Target, the ribosomal maturation protein DarP from Hydrogenophilus: MEPQELSKTKRKARMHQLQAVGEALLALPVERLRWLALPRDLAQALAEARRLSGHFEAYRRQMQYVGRLLQPYELEPLQALVASLCPGGAVDAQCQREAERLAAEFLADESVVGELLSRFPEFDVPYWRQMRRAALKGLAAEPQDLLPRRRLVAALRHAIEATLVLTLPERSAVETDHDEETDDE

Starting design, a 69-residue minibinder: MPARTITIENVPPPDAAAAFEAALEKALSDPRGRSATIRIRRKDGHRLRVEFERDDRGRLTITISADDD

The predicted pose of the binder on its target:
Amino acid sequence: MEPQELSKTKRKARMHQLQAVGEALLALPVERLRWLALPRDLAQALAEARRLSGHFEAYRRQMQYVGRLLQPYELEPLQALVASLCPGGAVDAQCQREAERLAAEFLADESVVGELLSRFPEFDVPYWRQMRRAALKGLAAEPQDLLPRRRLVAALRHAIEATLVLTLPERSAVETDHDEETDDE
Amino acid sequence: MPARTITIENVPPPDAAAAFEAALEKALSDPRGRSATIRIRRKDGHRLRVEFERDDRGRLTITISADDD
């Protein structure tokens, strides 16, 4: 196979994979997209794609544009990043596990509120203490009421997520290319 | 705070996910940790680098990149 033919085939496959990454980014819950430090052009393109839901042709063209915006990135790190953010992905699973661990520690020892204040400065001590009291009251009830504990875990998870910034892989140097190539061969 | 570098090479694909999850768990649970680097080898022979950095505000930055080394 000629080197140029391999390059064209590789480029076409890459573009399809980049469009799939774009679709996966749109499928993420909006709150998870906020964890990504997206370049402004990509963030705007994704927001426009979301607005075009239900407009099949415009949406398809927008997703092709999103794919082009993703071209400067290395594909494998980009795929790994998006997979980690999906439900059940590594980031999603670990945020839940950390929230559950921290909730258990806090319920067992009120002084953990000091760590919560240090790690999550946007939340104050009364906020956490009130949730702790409600969870303990529910656990002591008969029959047990687990809902306040689930709320504490969810609040801790939200706070953990607010501390995350996931960075796209570094762009390649080819971004200034003005290639108007429309053909997808 | 001293930076820690953890290098895990030649990780088979099933172990790569576990290695990433372990590194992420450590980064999330250690509020005093400043940075760590994990290198994960994928099935196709390429390597991923996962970097964790925590700034003075407590924000945890997670970077996934290709490992050119």

The site combines helices and an exposed strand. The binder's fourth strand pairs its backbone with target T163, V165 and T167, while its first helix lies against target S84, A90, V91, Q94 and E98. All structures and binding effects here are computed, with nothing measured experimentally.

## Tyrosine at 28

What does L28Y do in the binder's helix? It brings a predicted loss. Leucine rests against target Q94 and E98, with a backbone hydrogen bond to target R119. The tyrosine candidate cannot be placed reliably, perhaps because the ring is too bulky. The starting design remains the reference, the best so far.

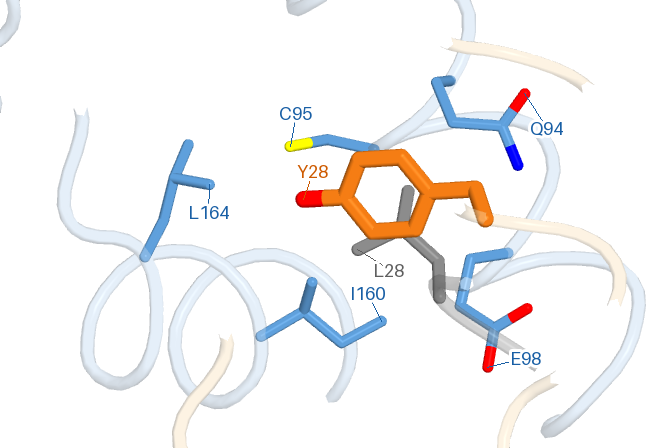
L28Y with target Q94, C95, E98, I160 and L164, the old side chain gray, the new orange and the target blue. In every panel, a dashed line is a polar contact in that particular model; the text follows the consensus of the predictions, so the two can differ.

## Glutamate at 64

How does the fourth strand take I64E? Predicted binding is reduced. Isoleucine sits against target P77, A80 and L81, a nonpolar patch where burying a charge would probably be costly. This candidate also lacks a dependable bound structure.

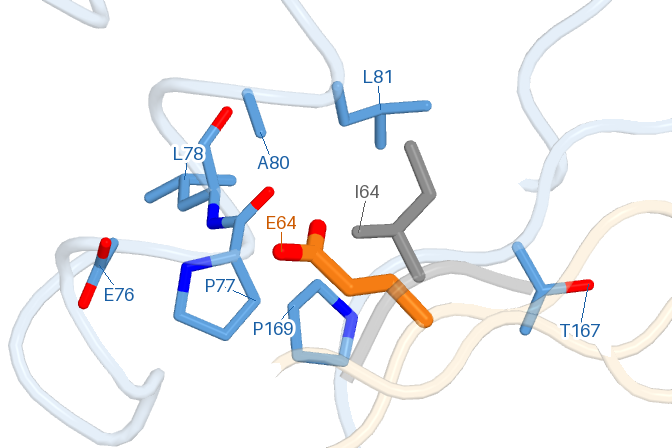
I64E, overlaid on the earlier pose, near target P77, A80 and L81.

## Lysine at 20, tyrosine at 28

What about F20K/L28Y, both in the helix? The result is a predicted loss, with an uncertain binding mode. The pair removes a ring that covers target S84 and A90, but L28Y is unfavorable alone, so lysine's share is unknown.

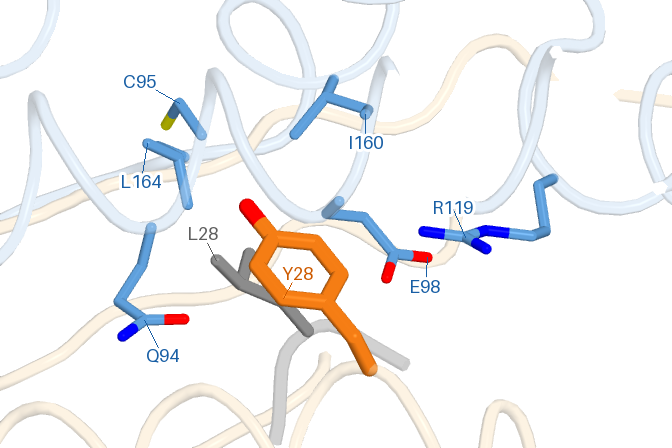
L28Y, overlaid on the earlier pose, near target Q94, C95, E98 and R119.

## Charges at 14 and 68

What follows from P14E/D68R, in the helix and the terminal loop? A large predicted gain makes this the reference. Position 14 has no lasting target contact before or after. R68 forms a salt bridge with target E74, where aspartate had no steady partner. Elsewhere, binder L24 reaches target A90, binder E25 meets target Q94, and target E76 trades its salt bridge with binder R42 for a hydrogen bond with binder H46. Neither replacement can be credited alone.

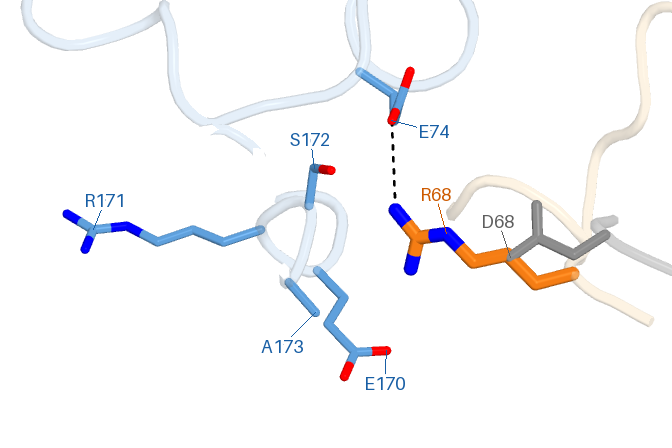
D68R with target E74, E170 and R171.

## Alanine at 61

Does T61A matter in the fourth strand? Yes, predicted binding is greatly reduced. Threonine only grazes target V165 and T167, and alanine grazes just V165. Although binder R59 gains contact with target T163, binder T63 loses its hydrogen bond to target T167 and binder L24 leaves target A90. Branched threonine favors strands, so it may hold this segment in shape for pairing.

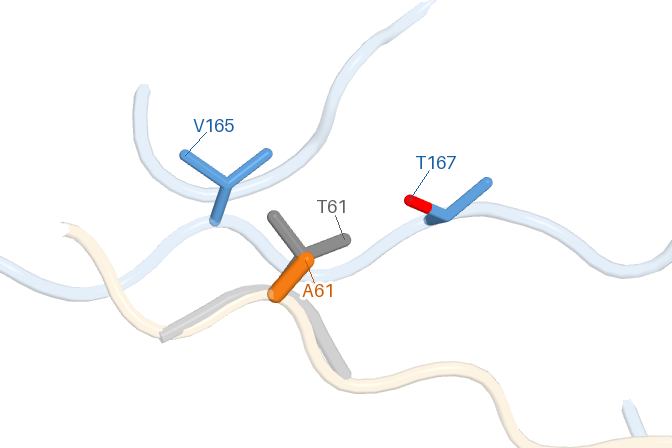
T61A with target V165 and T167.

## Glutamine at 27

And A27Q, in the helix? Predicted binding is improved, and the candidate becomes the reference. Neither side chain steadily touches the target, so the effect is probably indirect. Binder F20, T61 and T63 gain contact with target V91, V165 and P169 respectively, while binder R59 leaves target V165.

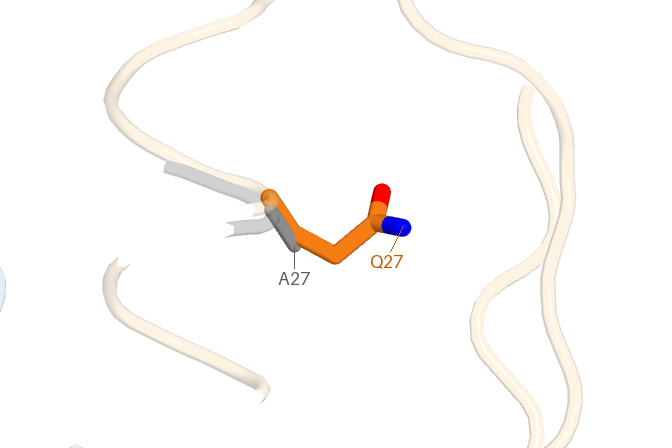
A27Q, with no target residue near enough to draw.

## Glycine at 29, glutamate at 59

How does S29G/R59E fare across helix and strand? It gives a large predicted loss. Position 29 skims target E98 and R101 either way. E59 settles against target V165, but binder T61 loses that contact and binder T63 loses its hydrogen bond to target T167. A disturbed strand or a helix loosened by glycine could be responsible.

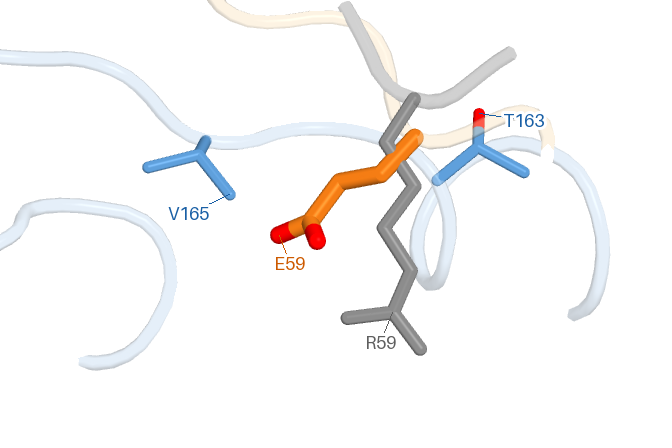
R59E with target T163 and V165.

## Phenylalanine at 17

What comes of placing a ring on the helix with A17F? Predicted binding is sharply reduced. Alanine has no steady contact, whereas phenylalanine reaches target A80 and A83, and binder T63 parts from target P169. The ring may shift the binder's seating, though the contacts hardly explain so large a loss.

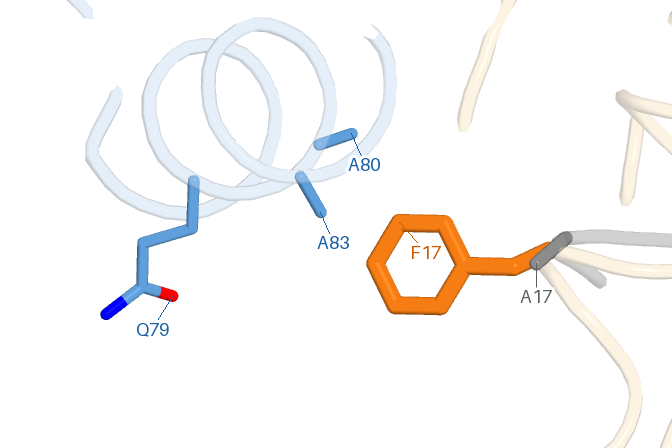
A17F with target Q79, A80 and A83.

## Lysine at 68

Does R68K, exchanging positive side chains in the terminal loop, make a difference? Predicted binding is essentially unchanged, so the reference stands. The salt bridge to target E74 disappears, while another forms between binder E25 and target R97. Either they offset each other or neither matters much.

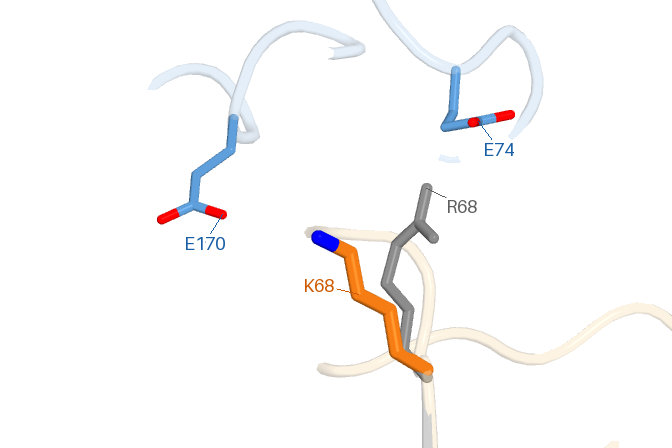
R68K with target E74 and E170.

## Threonine at 68

What if R68T removes the charge altogether? Predicted binding stays about level, and R68 is kept. The bridge to target E74 goes with nothing in its place, suggesting that it contributes little. The earlier predicted gain may owe more to removing D68 or introducing E14.

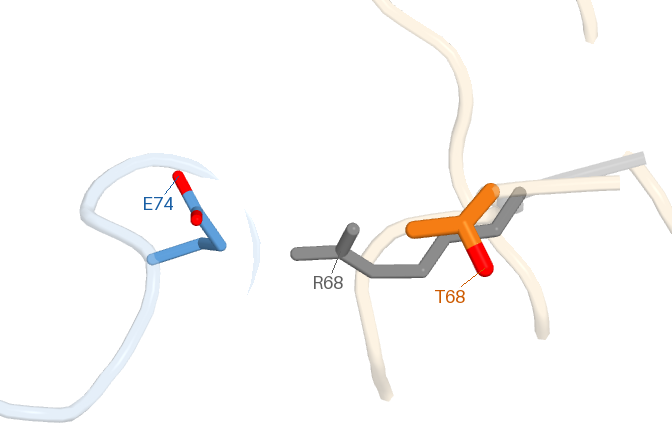
R68T with target E74.

## Glycine at 25

How does the helix respond to E25G? There is a predicted gain, and this becomes the reference. Glutamate lies against target Q94, which glycine scarcely reaches, and binder F20 loses contact with target V91. These contacts do not explain the gain, although removing an acid near the helix bearing target E98 might ease repulsion.

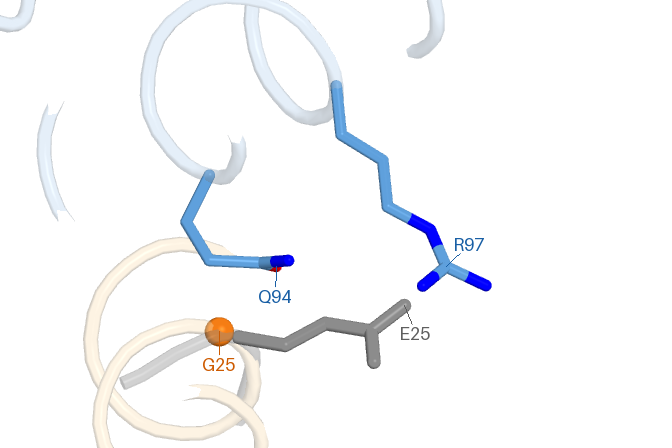
E25G with target Q94 and R97.

## Valine at 24, aspartate at 42

What happens with L24V/R42D, in the helix and second strand? Predicted binding is reduced. The shorter valine keeps target V91 and Q94 but misses A90. D42 brings a like charge just within reach of target E76, where R42 had no steady contact. Binder I62 also leaves target L166, while binder T63 loses target P169 and touches target T167 without its hydrogen bond. Either replacement could be the cause.

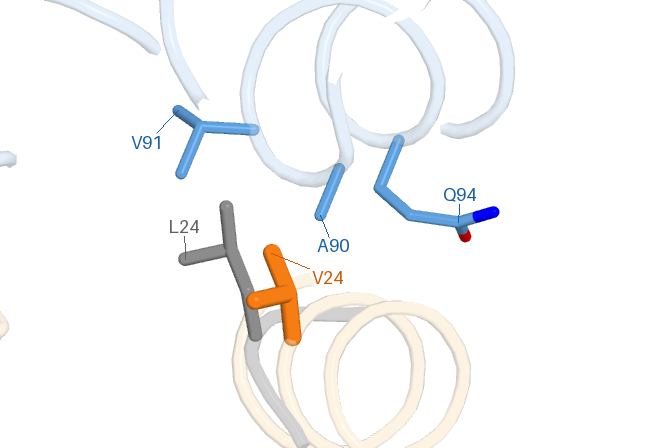
L24V with target A90, V91 and Q94.

## Acids at 29 and 31

Where does S29D/P31E, in the helix and following loop, lead? To a predicted loss. Position 29 still only brushes target E98 and R101. Proline rests against target R119, but glutamate fails to engage it despite the opposite charge. Proline's shape may matter here, though aspartate could contribute to the loss.

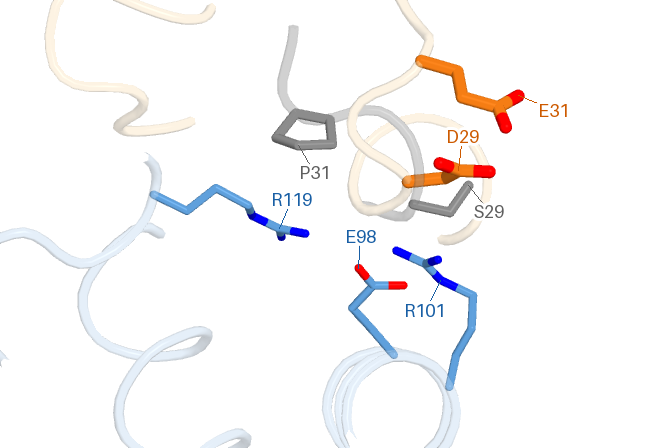
S29D/P31E with target E98, R101 and R119.

## Arginine at 66

What does A66R bring to the fourth strand? Predicted binding is much the same, and alanine stays. Both side chains lie against target E74, and arginine forms no salt bridge. Nearby opposite charges do not necessarily pair.

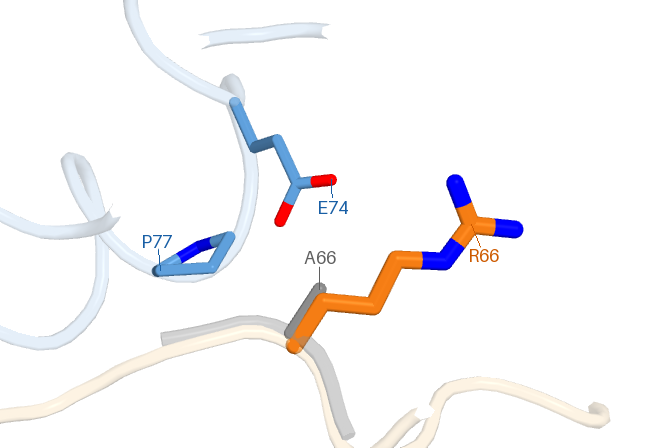
A66R with target E74 and P77.

## Alanine at 32

What is the effect of trimming a loop side chain with R32A? Predicted binding holds roughly steady, leaving the reference in place. Arginine's hydrogen bond to target S118 is lost, and may be worth little because water can satisfy the same groups.

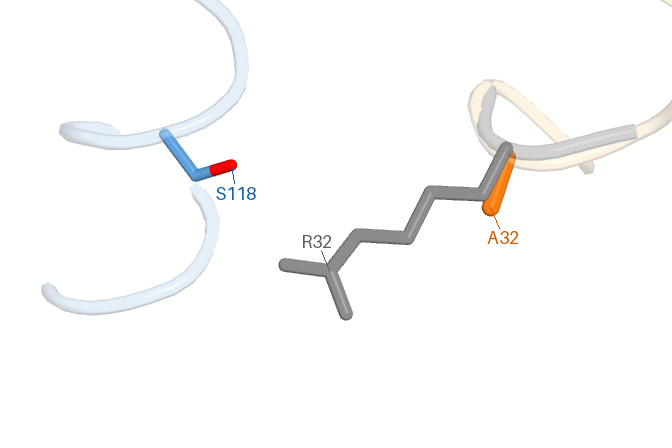
R32A with target S118.

## Methionine at 28, alanine at 64

How do helix and strand take the nonpolar pair L28M/I64A? The predicted loss is large. M28 keeps target Q94 and C95 but loses target E98 and the backbone hydrogen bond to target R119. A64 keeps target P77 and L81 but misses A80. Poorer fit at either position plausibly outweighs a new backbone hydrogen bond between binder A66 and target E74.

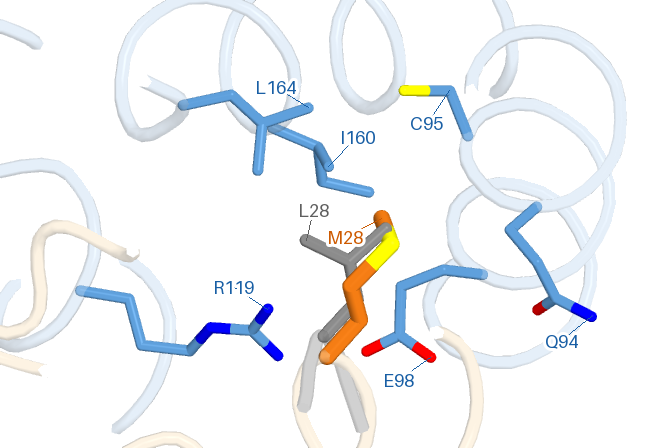
L28M with target Q94, C95, E98 and R119.

## The resulting design

The best design carries P14E/E25G/A27Q/D68R, with a confidently modelled interface and a large predicted gain over the start.

Final sequence: MPARTITIENVPPEDAAAAFEAALGKQLSDPRGRSATIRIRRKDGHRLRVEFERDDRGRLTITISADRD

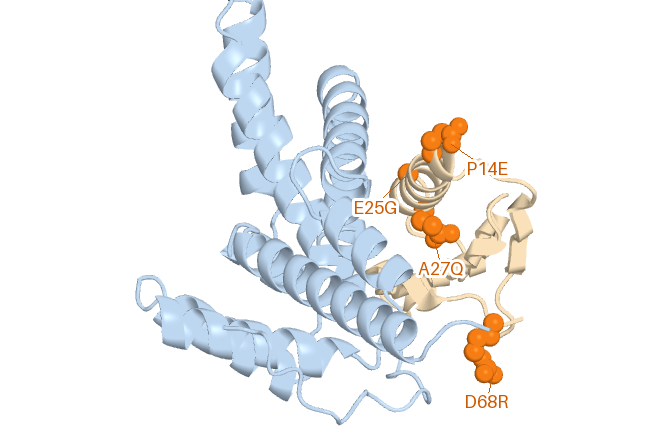
The final complex, target pale blue and binder pale orange, with side chains that differ from the start as orange spheres.

What, then, does DarP want? The predictions favor a binder strand whose L60 and I62 pair through the backbone with target T163, V165 and T167 and lay nonpolar side chains on target L164 and L166. They favor threonine over alanine at binder position 61, and several losses coincide with breaking the hydrogen bond from binder T63 to target T167.

Against the target's helices, they favor well-fitted hydrophobic side chains: binder I64 on target P77, A80 and L81, and binder F20, L24 and L28 along the target surface from S84 to E98. At the margins, binder P31 meets target R119, and polar binder H46 hydrogen-bonds to target E76. Arginine at binder positions 32, 66 and 68 appears optional.

Within the binder, the predictions argue against an acid at 64 and bulky rings at 17 or 28. Less certainly, since these replacements come in pairs, they discourage shrinking 24 or 64 and placing acids at 29, 31, 42 or 59.